# Tuning a nanobody against the antirestriction protein ArdR

Target, ArdR from Marinobacter: MNDHTNCIRLAQAWRDDRPQLAGTGFVVVCNDQSCGWINMIRNPECWAPGCIAVGTNGDLWQAMGGNDYDGAARWERITHTTENDQ

Starting nanobody (both chains are numbered sequentially): QVQLQESGGGLVQAGGSLRLSCAASGRAANRLSVGWFRQAPGKEREFVTAIGVFDGSTNYADSVKGRFTISRDNAKNTAYLQMNSLKPEDTAVYYCAGQHNDDIDDELLYFYWGQGTQVTVSS

Modelled complex:
């Protein structure tokens, strides 16, 4: 089961406390906690595999590959069920 | 989770020096930009200095340039703030903070925060 609802909820809670950033960028959620904000999808190696970057319009990306020490190898967009993307 | 722990605060005479440490532990603790912030009584928390995760670039608030130096020991996941030529106006609670990006000046982008350590500079 995808747990995207929880990531979206956590990202929104973070944004609610920081109105200066509320309409932009991606909140990165790791292990069920907000752990960063990035202005654009980049630098996957900063994040552990499995982290979710949560955009403002349902735009979700997951850190994939790599390992916990080196960080993730890439970001992969999580597409809606009608859209498959690598 | 990254956890941050400050140490090294205390009481010092004006003109003296202190060295603060910020030890990081937990998942991804090896990939942090580290910043130091301070809050004096009755004032807003303000940026002091930070060191970036990717290239080790640094930035300093104008009020501390030439007196404070930030450094990092990557083997220990620990950042240091060397504070020299201390003045009474440096008295504050000093917080270390961490983030995974290199936009090092923006307090809003630091997600991990230590509990703070008191620095008191007497005249």
């Amino acid at each position: 089961m995808n747990d995207h609802t929880n990531c979206i909820r956590l990202a929104q809670a973070w944004r609610d406390d920081r109105p200066q950033l509320a309409g932009t960028g991606f909140v990165v959620v790791c292990n069920d906690q907000s752990c960063g904000w990035i202005n654009m999808i980049r630098n996957p190696e900063c994040w552990a595999p499995g982290c979710i970057a949560v955009g403002t319009n349902g735009d979700l990306w997951q850190a994939m590959g790599g390992n916990d020490y080196d960080g993730a190898a890439r970001w992969e967009r999580i597409t809606h069920t009608t859209e498959n993307d690598q | 989770q990254v956890q941050l722990q400050e140490s090294g605060g205390g009481l010092v005479q004006a003109g003296g020096s202190l060295r603060l440490s910020c030890a990081a532990s937990g998942r991804a603790a090896n990939r942090l930009s580290v910043g130091w912030f301070r809050q004096a009584p009755g004032k807003e928390r303000e940026f002091v200095t930070a060191i970036g995760v990717f290239d080790g670039s640094t930035n300093y608030a104008d009020s501390v340039k030439g007196r404070f130096t930030i450094s990092r020991d990557n083997a220990k996941n620990t950042a240091y703030l060397q504070m020299n030529s201390l003045k009474p106006e440096d008295t504050a609670v000093y917080y270390c903070a961490g983030q995974h990006n290199d936009d090092i000046d923006d307090e809003l982008l630091y997600f991990y925060w230590g509990q703070g350590t008191q620095v008191t500079v007497s005249s």

The structures and binding effects described here, however plausible, are computed rather than measured.

## Trial 1

In the Glu107 to Pro variant, predicted recognition of the target is intact. Neither residue makes steady contact with ArdR, so this CDR3 position seems able to give up a charge and accept a rigid ring. The starting nanobody remains the working design.

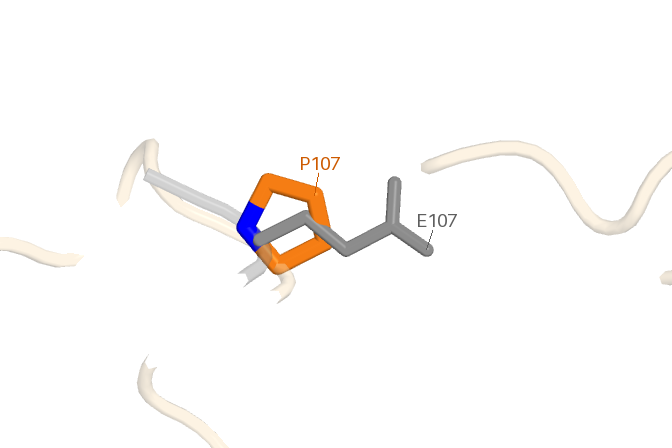
Glu107 to Pro, with the old side chain gray and the new one orange; target residues, blue in the close-ups, are too distant to appear here. Only one of the repeated predictions is pictured each time, with dashes for its possible hydrogen bonds; the text counts only contacts that most of the models share.

## Trial 2

Our model estimates that Arg27 to Asn with Leu108 to Ile diminishes binding. Arg27, in CDR1, forms a salt bridge with target Asp68 and hydrogen bonds to target Asn31 and the Pro49 backbone. Leu108, in CDR3, rests against target Gln20. The variant has no reliable pose. Losing arginine's reach and charge is a plausible cause, but the mutations are not separated, and both are dropped.

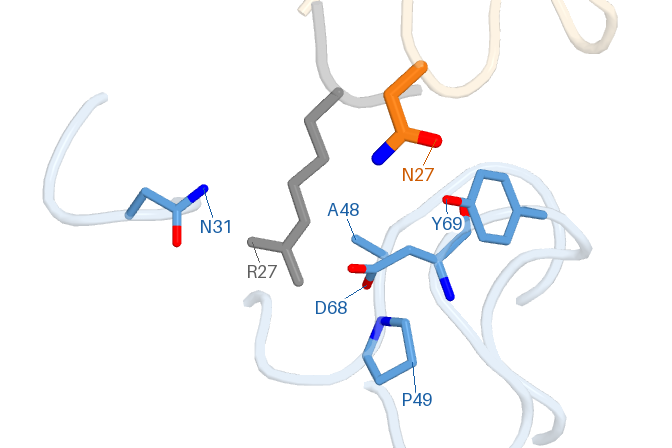
Arg27 to Asn, near target Asn31, Pro49 and Asp68.

## Trial 3

For Asp105 to Asn, the binding outlook is likely neutral. This CDR3 site has no lasting contact with ArdR in either form, which may explain why its charge matters little. The working design stands.

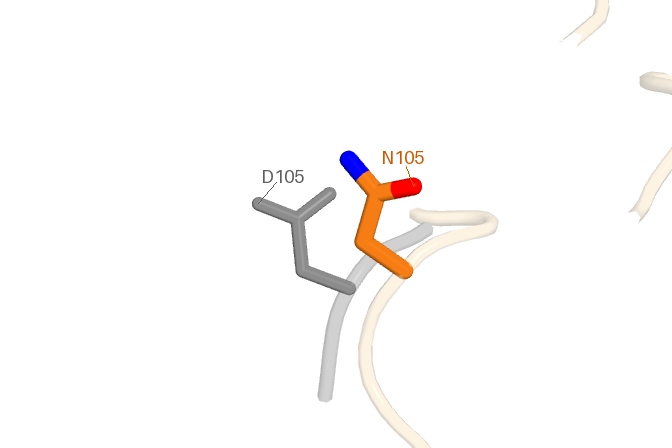
Asp105 to Asn, with no target residue close enough to draw.

## Trial 4

Next come Arg27 to His and His100 to Val. Predicted affinity for the target worsens, and the variant cannot be placed with confidence. Histidine is shorter than arginine and mostly uncharged, a poor partner for target Asp68. Valine removes the CDR3 ring that lies against target Trp47. Either loss could be responsible, and neither mutation is kept.

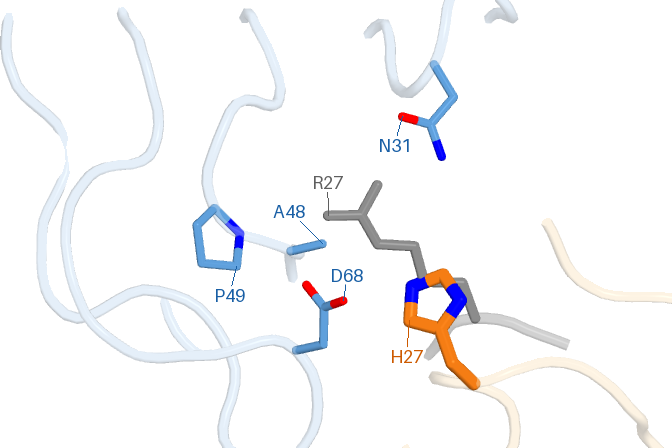
Arg27 to His, overlaid on the earlier pose near target Asn31, Pro49 and Asp68.

## Trial 5

After Gly52 to Ala, Phe54 to Leu, Asp55 to Ser and Asp103 to Phe, modelled binding is tentatively unchanged. In CDR2, Phe54 touches target Cys46, while Leu54 also reaches Asn43 and Glu45. In CDR3, Phe103 finds target Trp37, Asn39 and Arg42, where aspartate had no steady partner. Positions 52 and 55 stay out of contact. The extra packing brings no net gain, so the set is left behind.

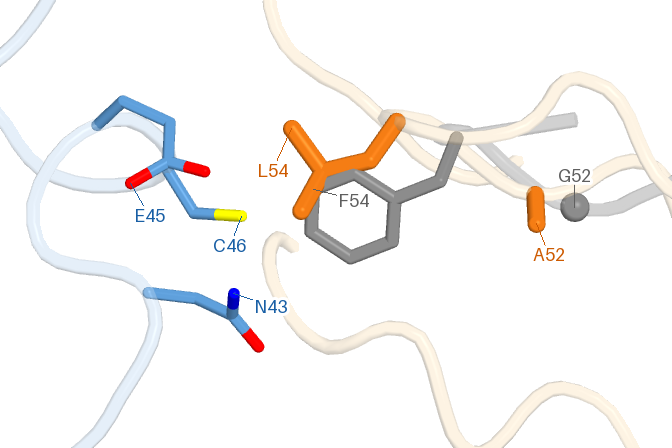
Phe54 to Leu and Gly52 to Ala, with target Asn43, Glu45 and Cys46.

## Trial 6

In the variant with His100 to Gly and Leu109 to Ser, predicted recognition is poorer. These CDR3 residues normally lean on target Trp47 and Trp37, respectively. Glycine and serine offer little surface to a broad aromatic ring, which may be why no dependable pose emerges. Both mutations are discarded.

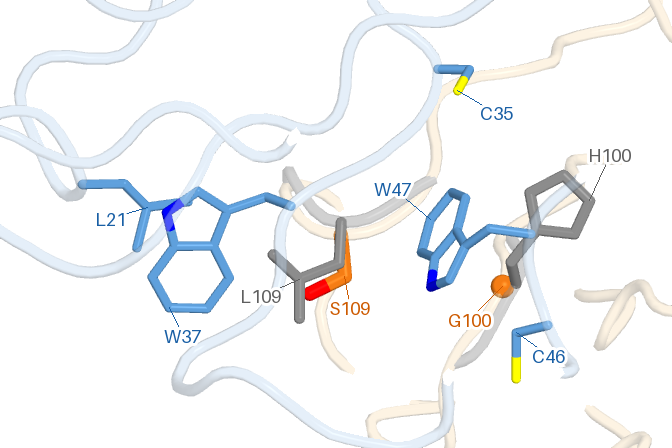
His100 to Gly and Leu109 to Ser, overlaid on the earlier pose near target Trp37 and Trp47.

## Trial 7

Our model estimates that Asn101 to Val does not change binding. This CDR3 position trades a hydrogen bond to the target's Trp37 backbone for nonpolar contact with Ile38. The binder's His100 gains contact with target Cys46, while its Arg31 loses a hydrogen bond to the Asp68 backbone. Gains and losses appear to cancel, and Asn101 stays.

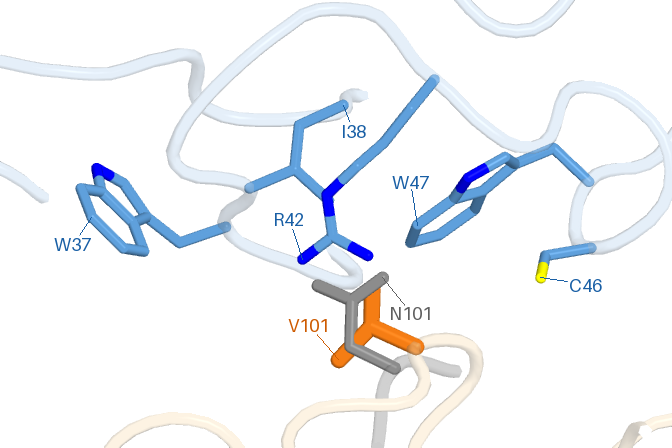
Asn101 to Val, near target Trp37, Ile38 and Trp47.

## Trial 8

For Phe54 to Leu with Leu108 to Phe, the binding outlook is likely positive. Where Leu108 met the polar target Gln20, Phe108 settles against Trp14 and Leu21, natural partners for an aromatic ring. Position 54 gives up its contact with target Cys46, and binder Arg31 gains one with Asp70. The ring is the more obvious explanation, although it is not tested alone. Both mutations enter the working design.

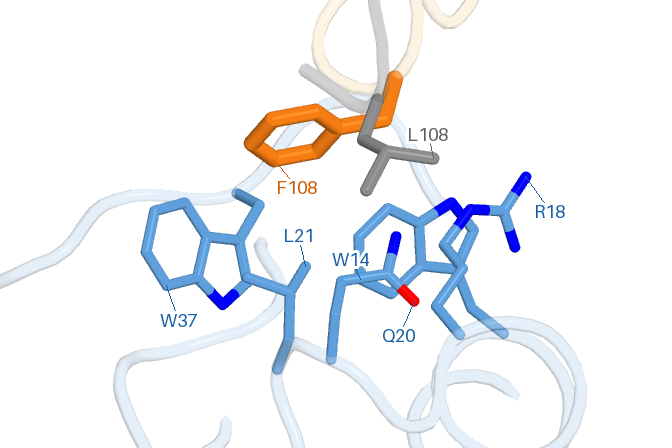
Leu108 to Phe, near target Trp14, Gln20 and Leu21.

## Trial 9

The mutation here is His100 to Met. Predicted affinity worsens sharply, and no trustworthy pose remains. Methionine has ample nonpolar surface, so that alone is evidently not enough beside target Trp47. Histidine's flat shape or polar nitrogens may be what the site needs. His100 is retained.

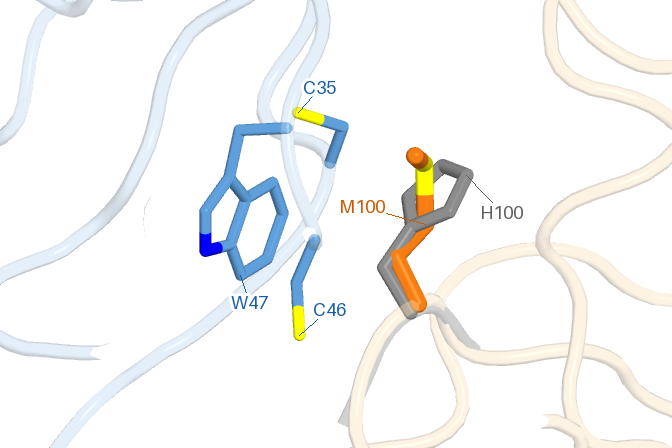
His100 to Met, overlaid on the earlier pose near target Cys35, Cys46 and Trp47.

## Trial 10

After Arg27 to Ile, modelled binding is tentatively reduced. Isoleucine keeps none of arginine's contacts with target Asn31, Ala48, Pro49 and Asp68. Nearby, binder Asn30 loses both its packing and its hydrogen bond with target Tyr69. This suggests that the long, charged side chain helps hold CDR1 in place. Arg27 stays.

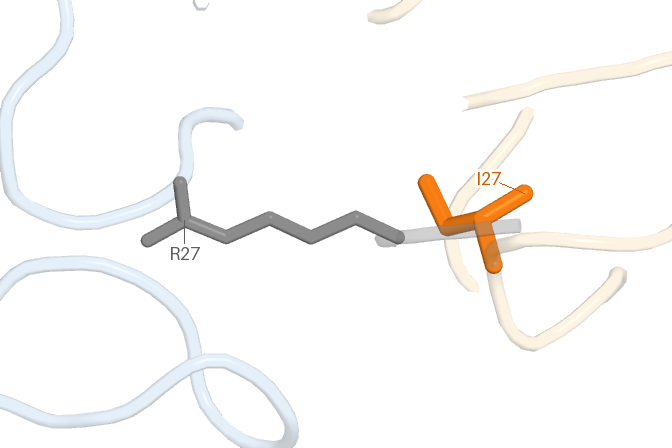
Arg27 to Ile, with the old binder overlaid on the new pose and no target residue near enough to draw.

## Trial 11

In the variant with Arg27 to Ser and Phe111 to Leu, predicted recognition is far poorer. Phe111, in CDR3, covers target Trp14 and the strand from Ser34 to Trp37. Leucine probably covers that surface less well, while serine cannot replace the salt bridge to target Asp68. With no reliable pose, their shares of the loss are unclear. Neither is kept.

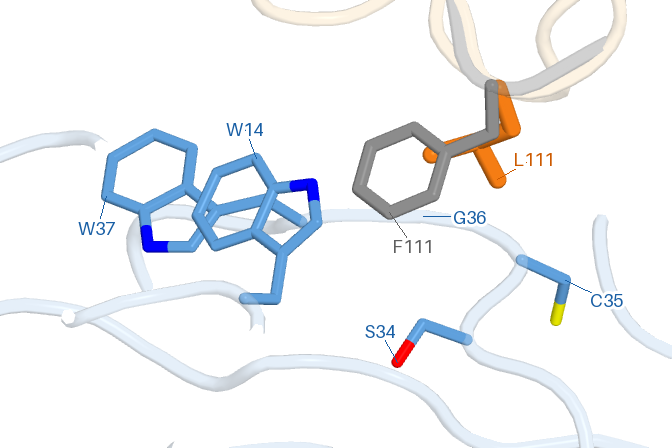
Phe111 to Leu, overlaid on the earlier pose near target Trp14 and Ser34 through Trp37.

## Trial 12

Our model estimates that Arg27 to Asn, Leu109 to Tyr, Phe111 to Trp and Tyr112 to Leu together greatly diminish binding. Larger rings at 109 and 111 could crowd target Trp37, and Leu112 removes the ring resting on target Cys35. Arginine's salt bridge is also forfeited, and the pose is too uncertain to single out a cause. The working design is unchanged.

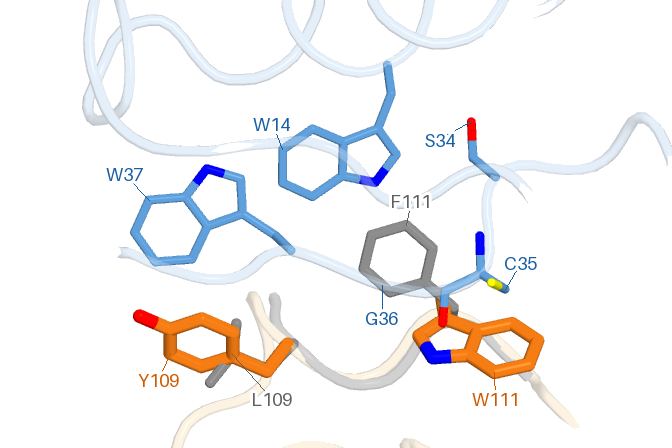
Phe111 to Trp and Leu109 to Tyr, overlaid on the earlier pose near target Trp14, Cys35 and Trp37.

## Trial 13

For Arg27 to Ser, Asn30 to Trp, Arg31 to His and His100 to Arg, the binding outlook is likely very negative. In the working design, Asn30 hydrogen bonds to the target's Tyr69 backbone, and Arg31 to the backbones of Glu45 and Asp70. The variant replaces these CDR1 donors, along with Arg27 and the ring beside target Trp47, and finds no convincing pose. Removing both arginines probably suits this acidic region badly. The set is dropped.

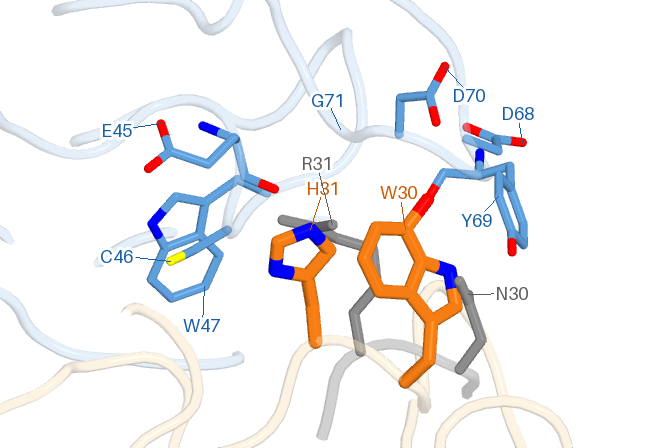
Arg31 to His and Asn30 to Trp, near target Glu45, Asp68, Tyr69 and Asp70.

## Trial 14

Next is Asn101 to Leu. Predicted affinity improves. The hydrogen bond to the target's Trp37 backbone gives way to packing against both Ile38 and Trp47, whereas valine in trial 7 reached only Ile38. Binder Arg31 also exchanges contact with target Asp70 for a hydrogen bond to the Cys46 backbone. Leucine seems to fill this nonpolar site well, and it joins the working design.

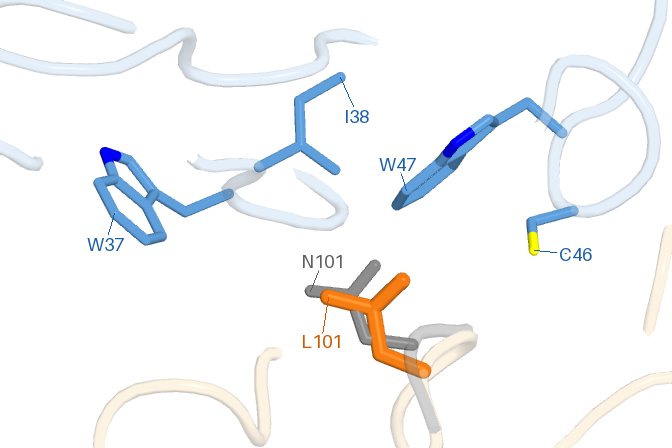
Asn101 to Leu, near target Trp37, Ile38 and Trp47.

## Trial 15

After Leu101 to Val, modelled binding is tentatively reduced. This time valine touches both target Ile38 and Trp47, so the identity of the partners does not explain the difference. Its shorter side chain may fit less snugly. Elsewhere, binder Phe108 loses target Leu21 and binder Arg31 loses its hydrogen bond to Cys46, although Arg31, Leu54 and His100 pick up other contacts. Leu101 stays.

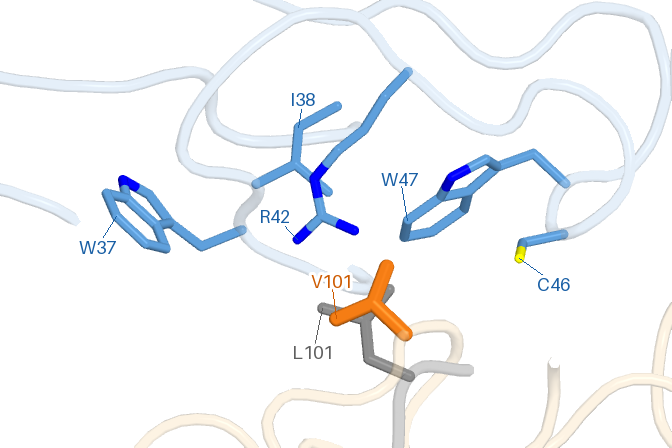
Leu101 to Val, near target Ile38, Cys46 and Trp47.

## Trial 16

In the variant with Val53 to Gly, His100 to Arg, Leu101 to Asn and Phe108 to Leu, predicted recognition is far poorer, with no dependable pose. Val53, in CDR2, has no steady target partner. The other mutations replace both residues packed against target Trp47 and the ring against Trp14 and Leu21, probably undermining the grip of CDR3. None is carried forward.

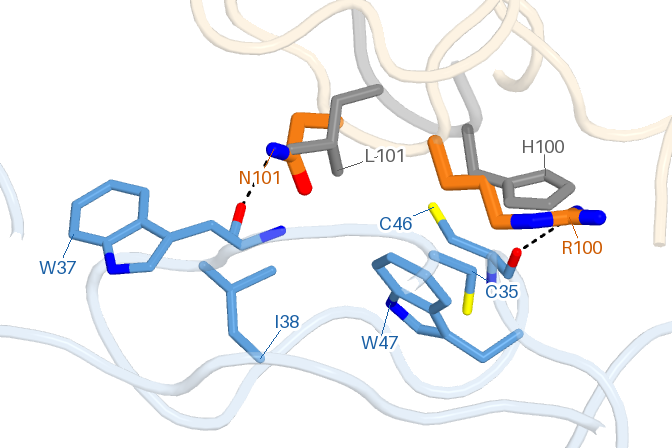
Leu101 to Asn and His100 to Arg, near target Trp37, Ile38 and Trp47.

## Trial 17

Our model estimates that Gln99 to Ser, Leu101 to Asn, Glu107 to Pro and Phe108 to Leu together diminish binding. Positions 99 and 107 stay out of contact. Asn101 hydrogen bonds to target Arg42 and the Trp37 backbone, and Leu108 returns to Gln20. Binder Leu54 and His100 gain contacts, but Arg31 loses hydrogen bonds to the target backbone. The new polar contacts apparently cannot make up for these losses and the nonpolar packing given up, so the working design stands.

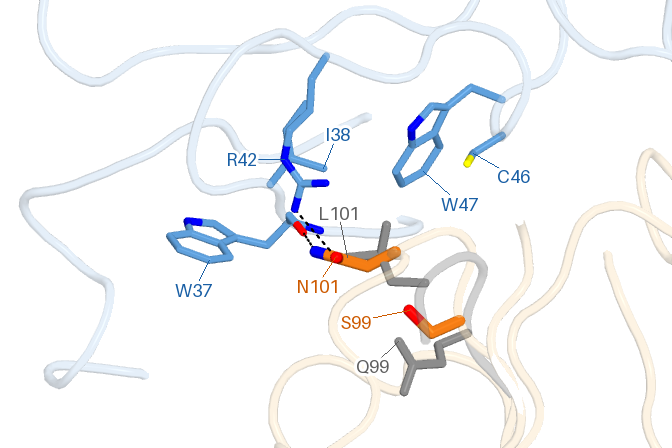
Leu101 to Asn and Gln99 to Ser, near target Trp37, Ile38, Arg42 and Trp47.

## Trial 18

For Gly52 to Ala, the binding outlook is likely neutral. The added methyl group in CDR2 finds no steady partner on ArdR and seems to be simply tolerated. Gly52 is retained.

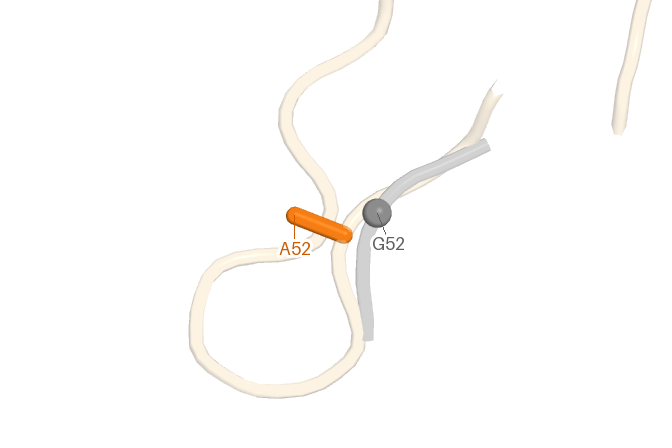
Gly52 to Ala, with no target residue close enough to draw.

## Trial 19

The mutations here are Ala28 to Leu, Val53 to Gly, Asp55 to Ser and Asp105 to Asn. Predicted affinity improves. In CDR1, Ala28 only grazes target Asp68, whereas Leu28 nestles against Trp47, Ala48, Tyr69 and Gly71 and forms a main-chain hydrogen bond with Asp68. Binder Leu101 gains target Cys46, and Arg31 shifts its hydrogen bonding from the Cys46, Asp68 and Tyr69 backbones to that of Asp70.

The other mutated positions have no steady target contact, making Leu28 the likeliest contributor, though it is not isolated. All four mutations enter the working design.

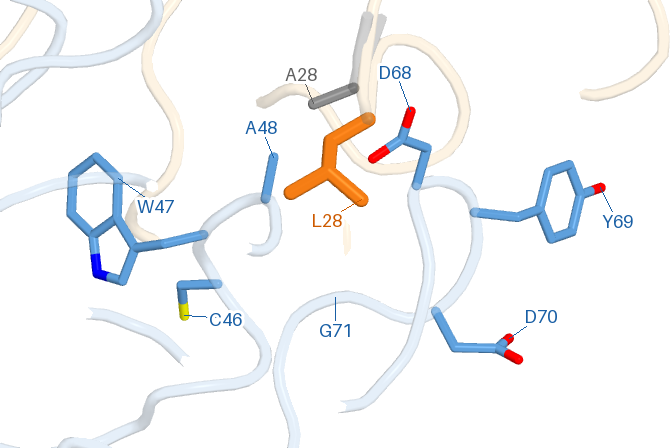
Ala28 to Leu, near target Trp47, Ala48, Asp68, Tyr69 and Gly71.

## The resulting design

The best design comes from trial 19: QVQLQESGGGLVQAGGSLRLSCAASGRLANRLSVGWFRQAPGKEREFVTAIGGLSGSTNYADSVKGRFTISRDNAKNTAYLQMNSLKPEDTAVYYCAGQHLDDINDEFLYFYWGQGTQVTVSS

It carries Leu28, Gly53, Leu54, Ser55, Leu101, Asn105 and Phe108. It is predicted to bind far better than the starting nanobody, with moderate confidence in the modelled interface.

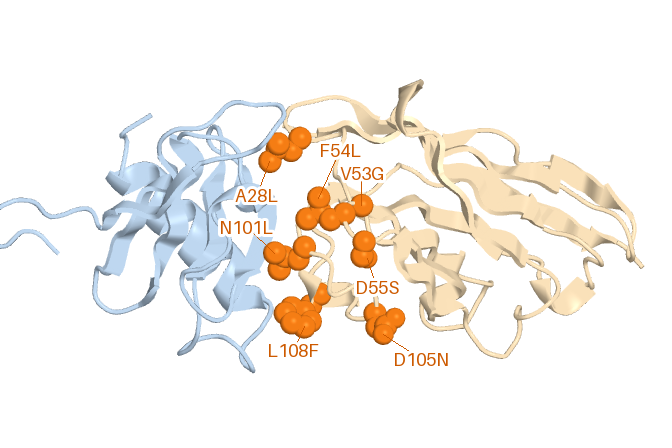
The final complex, with the target pale blue, the binder pale orange and the side chains that differ from the start as orange spheres.

## What ArdR asks of a binder

In CDR1, the predictions favor a long, positive Arg27 to engage target Asp68, Asn31 and Pro49. Beside it, the best design places nonpolar Leu28 against target Trp47 and Tyr69, while Asn30 and Arg31 hydrogen bond to the backbone of the target's Tyr69 and Asp70.

In CDR3, they favor covering the target's tryptophans. His100 belongs against Trp47, and Leu101, preferred over valine or asparagine, spans Ile38, Cys46 and Trp47. Binder Phe108, Leu109, Phe111 and Tyr112 cover target Trp14, Leu21 and the Ser34 to Trp37 strand, although these positions were only mutated in combinations.

The predictions argue against replacing Arg27 or His100, since every variant that does so fares worse, and against shortening Leu101. Single mutations away from the interface, at binder positions 52, 105 and 107, offer little, and extra contacts help only when the side chain suits the surface it meets.